The target was phosphoribosylanthranilate isomerase from Flavobacteriales, possibly a single domain of it.

Target sequence: MDKKNICGLSETELEELKEKHGFLIVGTISQGESQYNAIFKEPDFKTLEATGSIAKNNEIKGTKALYDNCIVKADHEIENRDFLKLKSVECVANHMNSFSTSVKNL

Starting minibinder sequence: SGLRKFKDPNFDVYVAKDKEEKKYTELTVFAVAKDDGSMYTAKVKASKSIDTNSDEGLKKIADKAVEAAKKRKEAIDSGEAESTNRKLEVKVN

The two are predicted to dock like this:
């Protein structure tokens, strides 16, 4: 995949973010020809616990809280439209679900 | 759950103790604004002089984190800060 200015950031700026935050996720939302990008960090357990507690009372509020905690940088279209913010959080969930596990006896 | 809740007129506030270090205690404070649901997350380094095993000590920490969150929220709401910058580092003595 070609290196492009993801979220308007240069390659140097992207490297600085990776050094600051460690592992980063680029999530893409597509509709037709339009594409919007966001850069997330992985949620830690404390974040998942807090947002989960909030979500028990209000699922949308919990999802927004997860976005606010994990978001590092986003295309302005995502930041300006609540529906896109909520949809972009699926990229975090998809990332978490992309790992495989296996077990063997020793 | 390890989260402690605290009352504030403008935020729903949750405090978790992360770990004890030699010179400070590390905590996380989540502050969710009641008006728009935005969440501010403060990573706190608290002086050992603060009793983080008491409600009074945790409330002091929570209040300082909320003060920082309120200032950041004002900056974001006014356009002076980017709305993706809701994570804070706070020291409490």
């Amino acid at each position: 995949m070609d290196k492009k200015n993801i979220c308007g950031l240069s390659e140097t700026e992207l490297e600085e973010l990776k050094e600051k935050h460690g592992f980063l996720i680029v999530g893409t939302i597509s509709q037709g020809e339009s594409q919007y990008n966001a850069i997330f960090k992985e949620p830690d357990f404390k974040t998942l616990e807090a947002t989960g507690s909030i979500a028990k009372n209000n699922e949308i509020k919990g999802t927004k809280a997860l976005y606010d905690n994990c978001i590092v940088k986003a295309d302005h279209e995502i930041e300006n439209r609540d529906f896109l913010k909520l949809k972009s959080v699926e990229c975090v969930a998809n990332h978490m679900n992309s790992f495989s596990t296996s077990v063997k006896n020793l | 759950s390890g989260l402690r809740k605290f009352k504030d007129p403008n935020f729903d506030v949750y405090v978790a103790k992360d770990k004890e270090e030699k010179k400070y205690t590390e905590l996380t404070v989540f502050a969710v604004a009641k008006d728009d649901g935005s969440m501010y997350t403060a990573k706190v380094k608290a002086s050992k002089s603060i009793d983080t095993n008491s409600d009074e000590g945790l409330k002091k920490i929570a209040d300082k984190a909320v003060e920082a969150a309120k200032k950041r929220k004002e900056a974001i709401d006014s356009g002076e800060a980017e709305s993706t910058n809701r994570k804070l580092e706070v020291k409490v003595n």

None of these binders was made or assayed, and all structures and binding effects described here are computed predictions.

## Round 1: S83K

S83, in a loop of the binder, formed a hydrogen bond with E79 on a target helix. The S83K mutation replaced its short hydroxyl side chain with a long, positively charged one.

With S83K in place, recognition of the target was predicted to deteriorate sharply, and the starting design remained the baseline. The variant could not be placed on the target with confidence, so its contacts were unknown. Lysine beside a glutamate might have made a salt bridge, but the site probably suited the short reach of serine better.

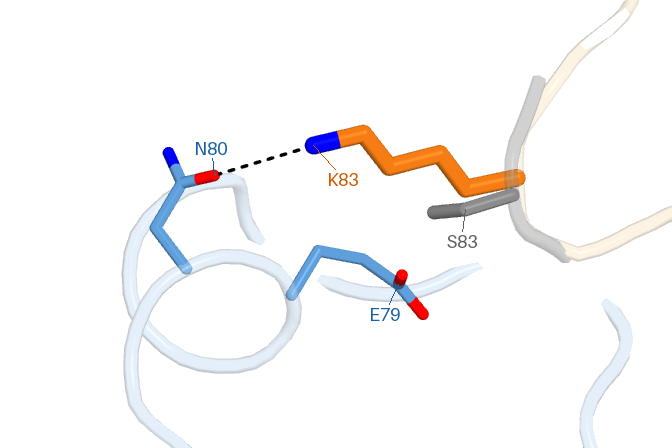
S83K near target E79 and N80, with the old side chain in gray, the new one in orange and the target's residues in blue. The close-ups each come from a single predicted structure, whose polar contacts are dashed; the text follows the consensus of the predictions, so the two can differ.

## Round 2: S38V

S38, on the binder's fourth strand, only grazed target K64 and D68. S38V exchanged it for a branched, nonpolar valine.

The S38V variant was a far worse predicted binder than the baseline and was dropped. No reliable bound arrangement emerged. Serine's faint contacts did little to explain so large a loss, although extra nonpolar bulk may have fitted poorly beside charged target side chains that favor water or polar partners.

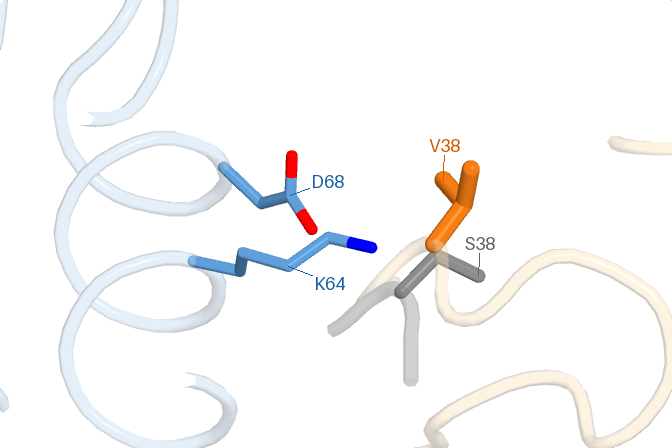
S38V with target K64 and D68.

## Round 3: S38L

The same binder serine, at the fringe of target K64 and D68, was next changed to leucine, which is longer than valine and branches farther from the backbone.

S38L severely undermined the modelled interaction, so S38 stayed. The way this variant would sit on the target was also unresolved. The similar results for two differently shaped hydrophobic residues suggested that the position needed something small, polar or both.

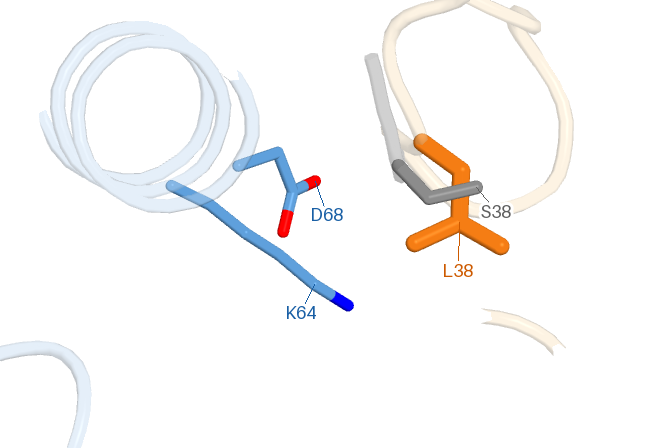
S38L beside target K64 and D68.

## Round 4: M39L

Binder M39, next along the fourth strand, packed against target A65 and N69 and made a backbone hydrogen bond to D68. M39L kept the position hydrophobic but changed its shape.

Target recognition was expected to fall steeply if M39L were made, and the baseline did not change. The variant had no trustworthy docked structure. Leucine has the same backbone groups as methionine, so the side chain was the likely cause: an unbranched, flexible methionine may have settled against the target helix in a way that a forked leucine could not.

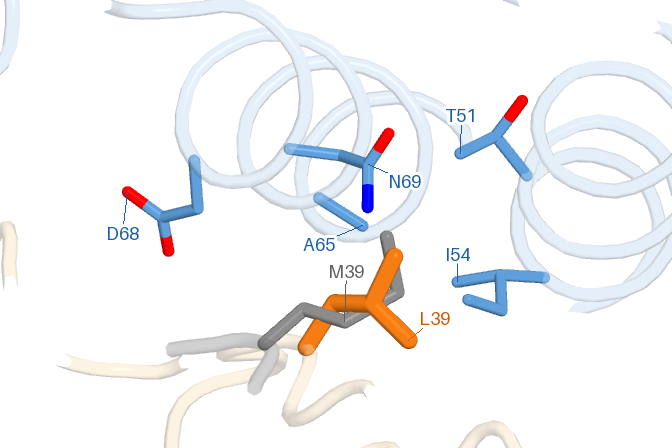
M39L with target T51, I54, A65, D68 and N69.

## Round 5: Y14R

Y14, on the binder's second strand, rested against target I54. Y14R replaced the aromatic ring with a flexible chain ending in a positively charged group.

Against this target, the Y14R variant was predicted to be a far better binder, and it became the baseline. R14 packed against target A50 and formed a hydrogen bond with S53, while binder T84 lost its packing on target K73 elsewhere. Arginine probably suited this helix face because it could reach the serine hydroxyl and donate a hydrogen bond to it.

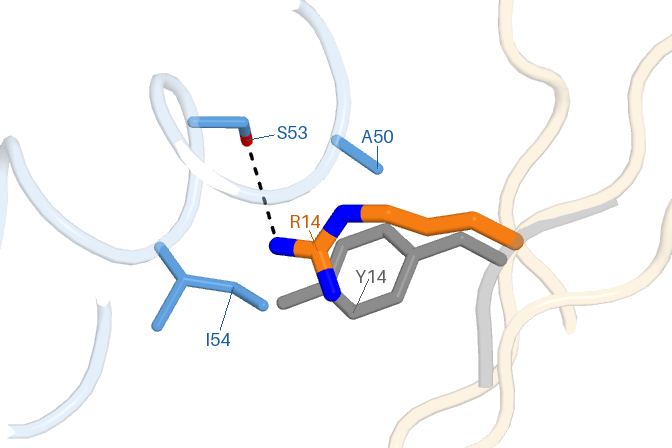
Y14R with target A50, S53 and I54.

## Round 6: K87N

K87, on the binder's fifth strand, lay against target K41 and made hydrogen bonds to the backbone of N69 and I71. K87N substituted a shorter, neutral amide.

K87N reinforced the computed interaction and was carried forward, making Y14R/K87N the baseline. N87 kept a hydrogen bond to the backbone of target N69, gave up the one to I71, and formed one with K41. The gain plausibly came from removing a positive charge next to the target's lysine and supplying a group able to both donate and accept hydrogen bonds.

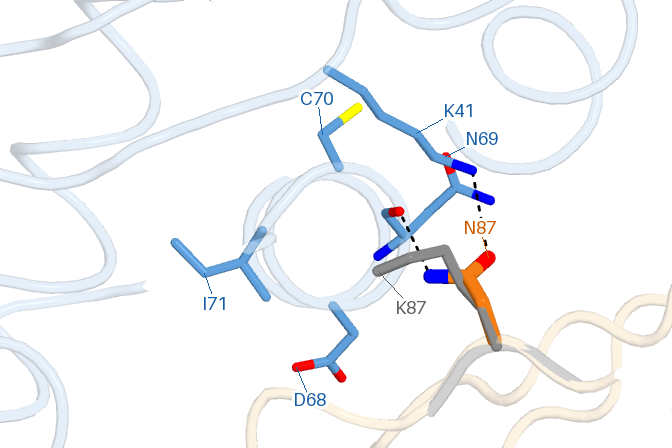
K87N with target K41, D68, N69, C70 and I71.

## Round 7: K17E

Binder K17, on the second strand, had only marginal contact with target K46. K17E reversed its charge.

With K17E, predicted recognition continued essentially unaltered, and the mutation was not kept. E17 remained at the margin of K46, and the neighboring binder residue D18 stopped packing against that lysine. Position 17 was probably too peripheral for an opposite charge to provide much attraction.

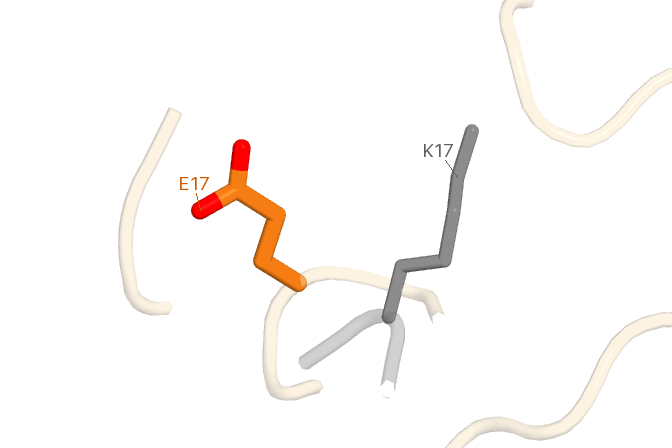
K17E, with no target residue near enough to be drawn.

## Round 8: R14W

In the current baseline, binder R14 engaged the target through its hydrogen bond to S53. R14W put a large aromatic side chain at this position.

The R14W variant was a worse predicted binder than the baseline, so arginine was retained. W14 packed on target I54, as the original tyrosine had, and made no bond to S53. The backbone hydrogen bond from binder G2 to target E49 also disappeared. Both aromatic residues had leaned on I54 and fared worse than arginine, which suggested that reaching S53 was worth more here than hydrophobic bulk.

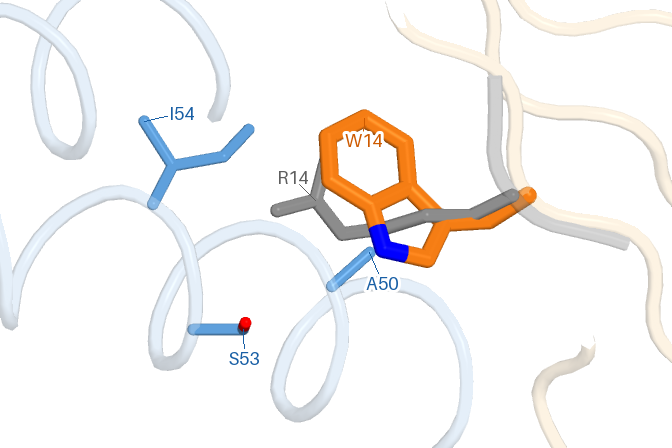
R14W with target A50, S53 and I54.

## Round 9: K5R

K5, on the binder's first strand, brushed target S53. K5R preserved the positive charge while offering more hydrogen bond donors.

The modelled interaction was largely undisturbed by K5R, and the baseline stood. R5 made no persistent contact with the target. Arginine's benefit at position 14 therefore seemed to depend on its placement, since simply adding another near S53 achieved nothing evident.

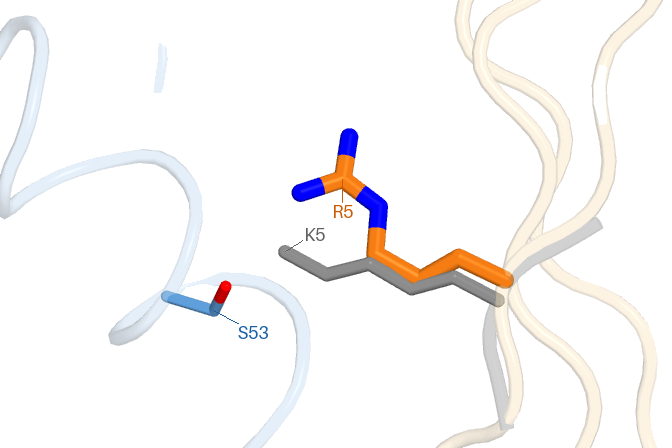
K5R near target S53.

## Round 10: R86E

R86, in the binder loop preceding the fifth strand, packed against target D68 and formed a salt bridge with it. R86E turned its positive charge negative.

Making R86E was predicted to weaken recognition drastically, and the mutation was discarded. No dependable binding pose was found. The likely reason was electrostatic: glutamate could not keep the salt bridge and would have brought a repelling charge toward D68.

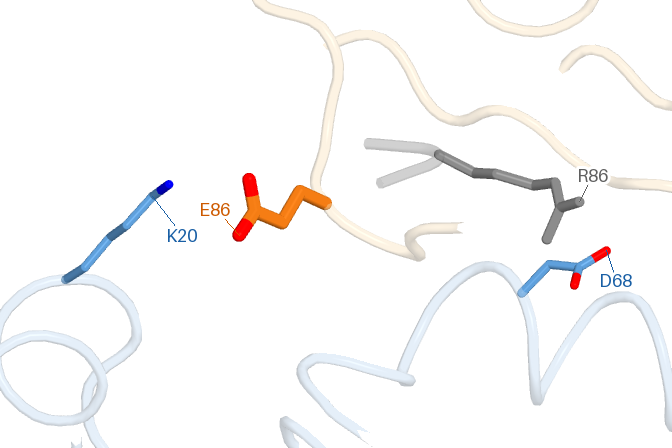
R86E with target K20 and D68, the variant overlaid on the earlier design's pose.

## Round 11: A16K

Binder A16, on the second strand, packed its methyl group against target K46. A16K introduced a much longer, positively charged side chain.

As a partner for the target, the A16K variant was computed to be far worse than the baseline, and A16 was kept. K16 still packed on K46 and added a salt bridge to target E49, and binder T28 gained packing on K46. These contacts did not explain the loss. Crowding or charge repulsion near K46 may have outweighed them.

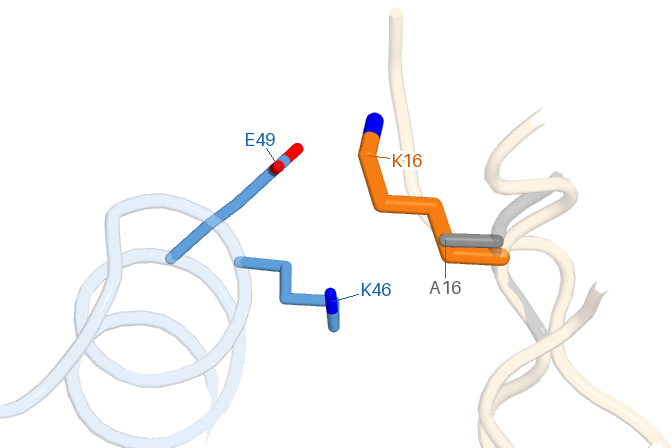
A16K with target K46 and E49.

## Round 12: D36E

D36, in a binder loop, made only glancing contact with target K64. D36E lengthened the acidic side chain by a methylene group.

D36E left the predicted interaction about as strong as before and was not adopted. E36 still only skimmed K64. Binder S38 gained a hydrogen bond to K64, while binder S1 lost its hydrogen bond to target E49. These changes may have offset each other, or each may have mattered little.

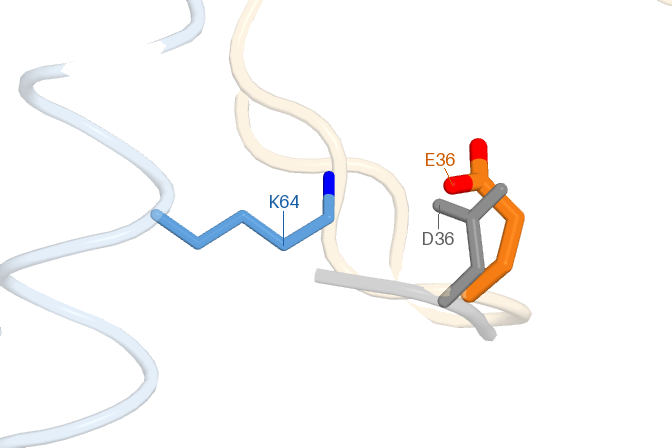
D36E near target K64.

## Round 13: S1T

S1, at the binder's N terminus, packed against target E49 and formed a hydrogen bond with it. S1T kept the hydroxyl and added a methyl group.

Recognition was expected to stay much the same under S1T, so the baseline was unchanged. T1 retained only a faint contact with E49. Chain ends are often mobile, which may explain why loosening this contact carried no clear cost.

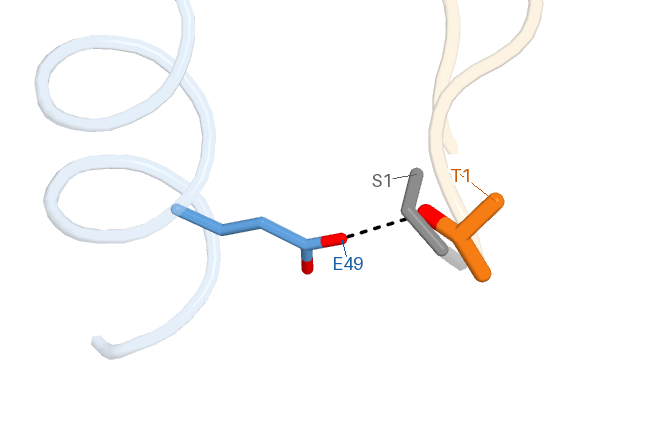
S1T with target E49.

## Round 14: D18P

Binder D18, on the second strand, packed on target K46 and made a salt bridge with it. D18P removed the charge and constrained the backbone with proline's ring.

The D18P variant was predicted to bind about as well as the baseline and was not carried forward. P18 had no lasting contact with the target. The salt bridge thus appeared dispensable, perhaps because water competed for its charges, though a compensating effect of proline could not be excluded.

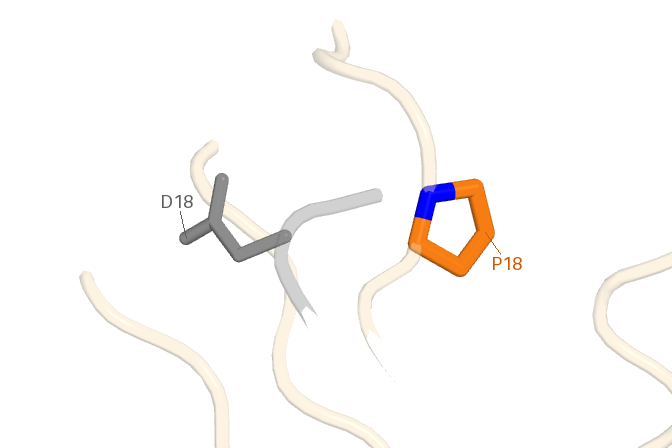
D18P, with the old binder overlaid on the new pose and no target residue close enough to be drawn.

## Round 15: N87A

Binder N87 held hydrogen bonds to target K41 and the backbone of N69. N87A cut the side chain back to a methyl group.

The computed interaction was badly undermined by N87A, and asparagine stayed. The variant's position on the target was too uncertain to assign contacts. Alanine, like asparagine, avoided lysine's positive charge, so charge removal alone was evidently insufficient. The position probably needed a polar side chain that could bond to the target backbone, as both lysine and asparagine had.

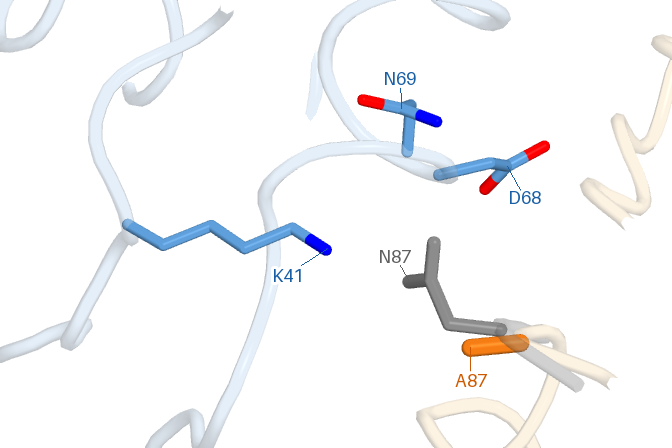
N87A with target K41, D68 and N69.

## Round 16: D36N

Binder D36, still just within reach of target K64, was changed to asparagine, which has a similar shape but no charge.

With D36N, predicted recognition was more or less unaltered, and the baseline was retained. N36 stayed at the edge of K64, and binder S38 again picked up a hydrogen bond to that lysine. Aspartate, glutamate and asparagine had all fared alike, suggesting that neither charge nor exact length mattered much here.

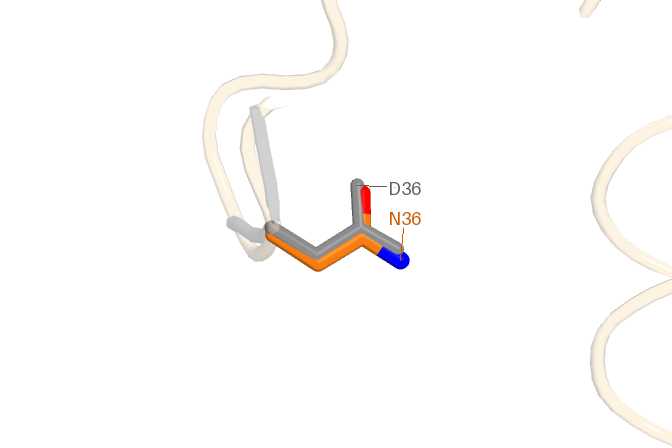
D36N, with no target residue lying close enough to be shown.

## The resulting design

The best design overall was Y14R/K87N. It was predicted to bind far better than the starting design, and its interface was modelled with confidence.

Final sequence: SGLRKFKDPNFDVRVAKDKEEKKYTELTVFAVAKDDGSMYTAKVKASKSIDTNSDEGLKKIADKAVEAAKKRKEAIDSGEAESTNRNLEVKVN

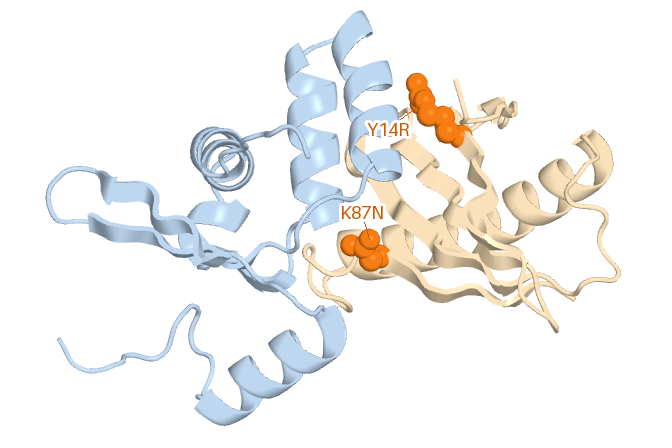
The whole final complex, with the target in pale blue, the binder in pale orange and the side chains that differ from the start as orange spheres.

## What the predictions favored

Along the target helix running from K46 to I54, the predictions favored arginine at binder position 14, bonded to S53, over aromatic residues resting on I54. They also preferred a small alanine to lysine at binder position 16, against target K46. Binder L3 and F30 supplied hydrophobic packing around target A50, although neither was varied.

Around target A65, D68 and N69, the favored binder residues were a flexible methionine at 39, a positive arginine at 86 and an amide at 87 that linked target K41 with the N69 backbone. Serine was preferred at binder position 83, facing target E79, and at 38, beside target K64 and D68. Binder positions 1, 5, 17, 18 and 36 tolerated the substitutions tried, with no clear predicted gain.

The predictions argued against nonpolar bulk at binder position 38, leucine at 39, a negative charge at 86 and the loss of the polar side chain at 87. They also disfavored lysine at 16 or 83, even with a target glutamate nearby.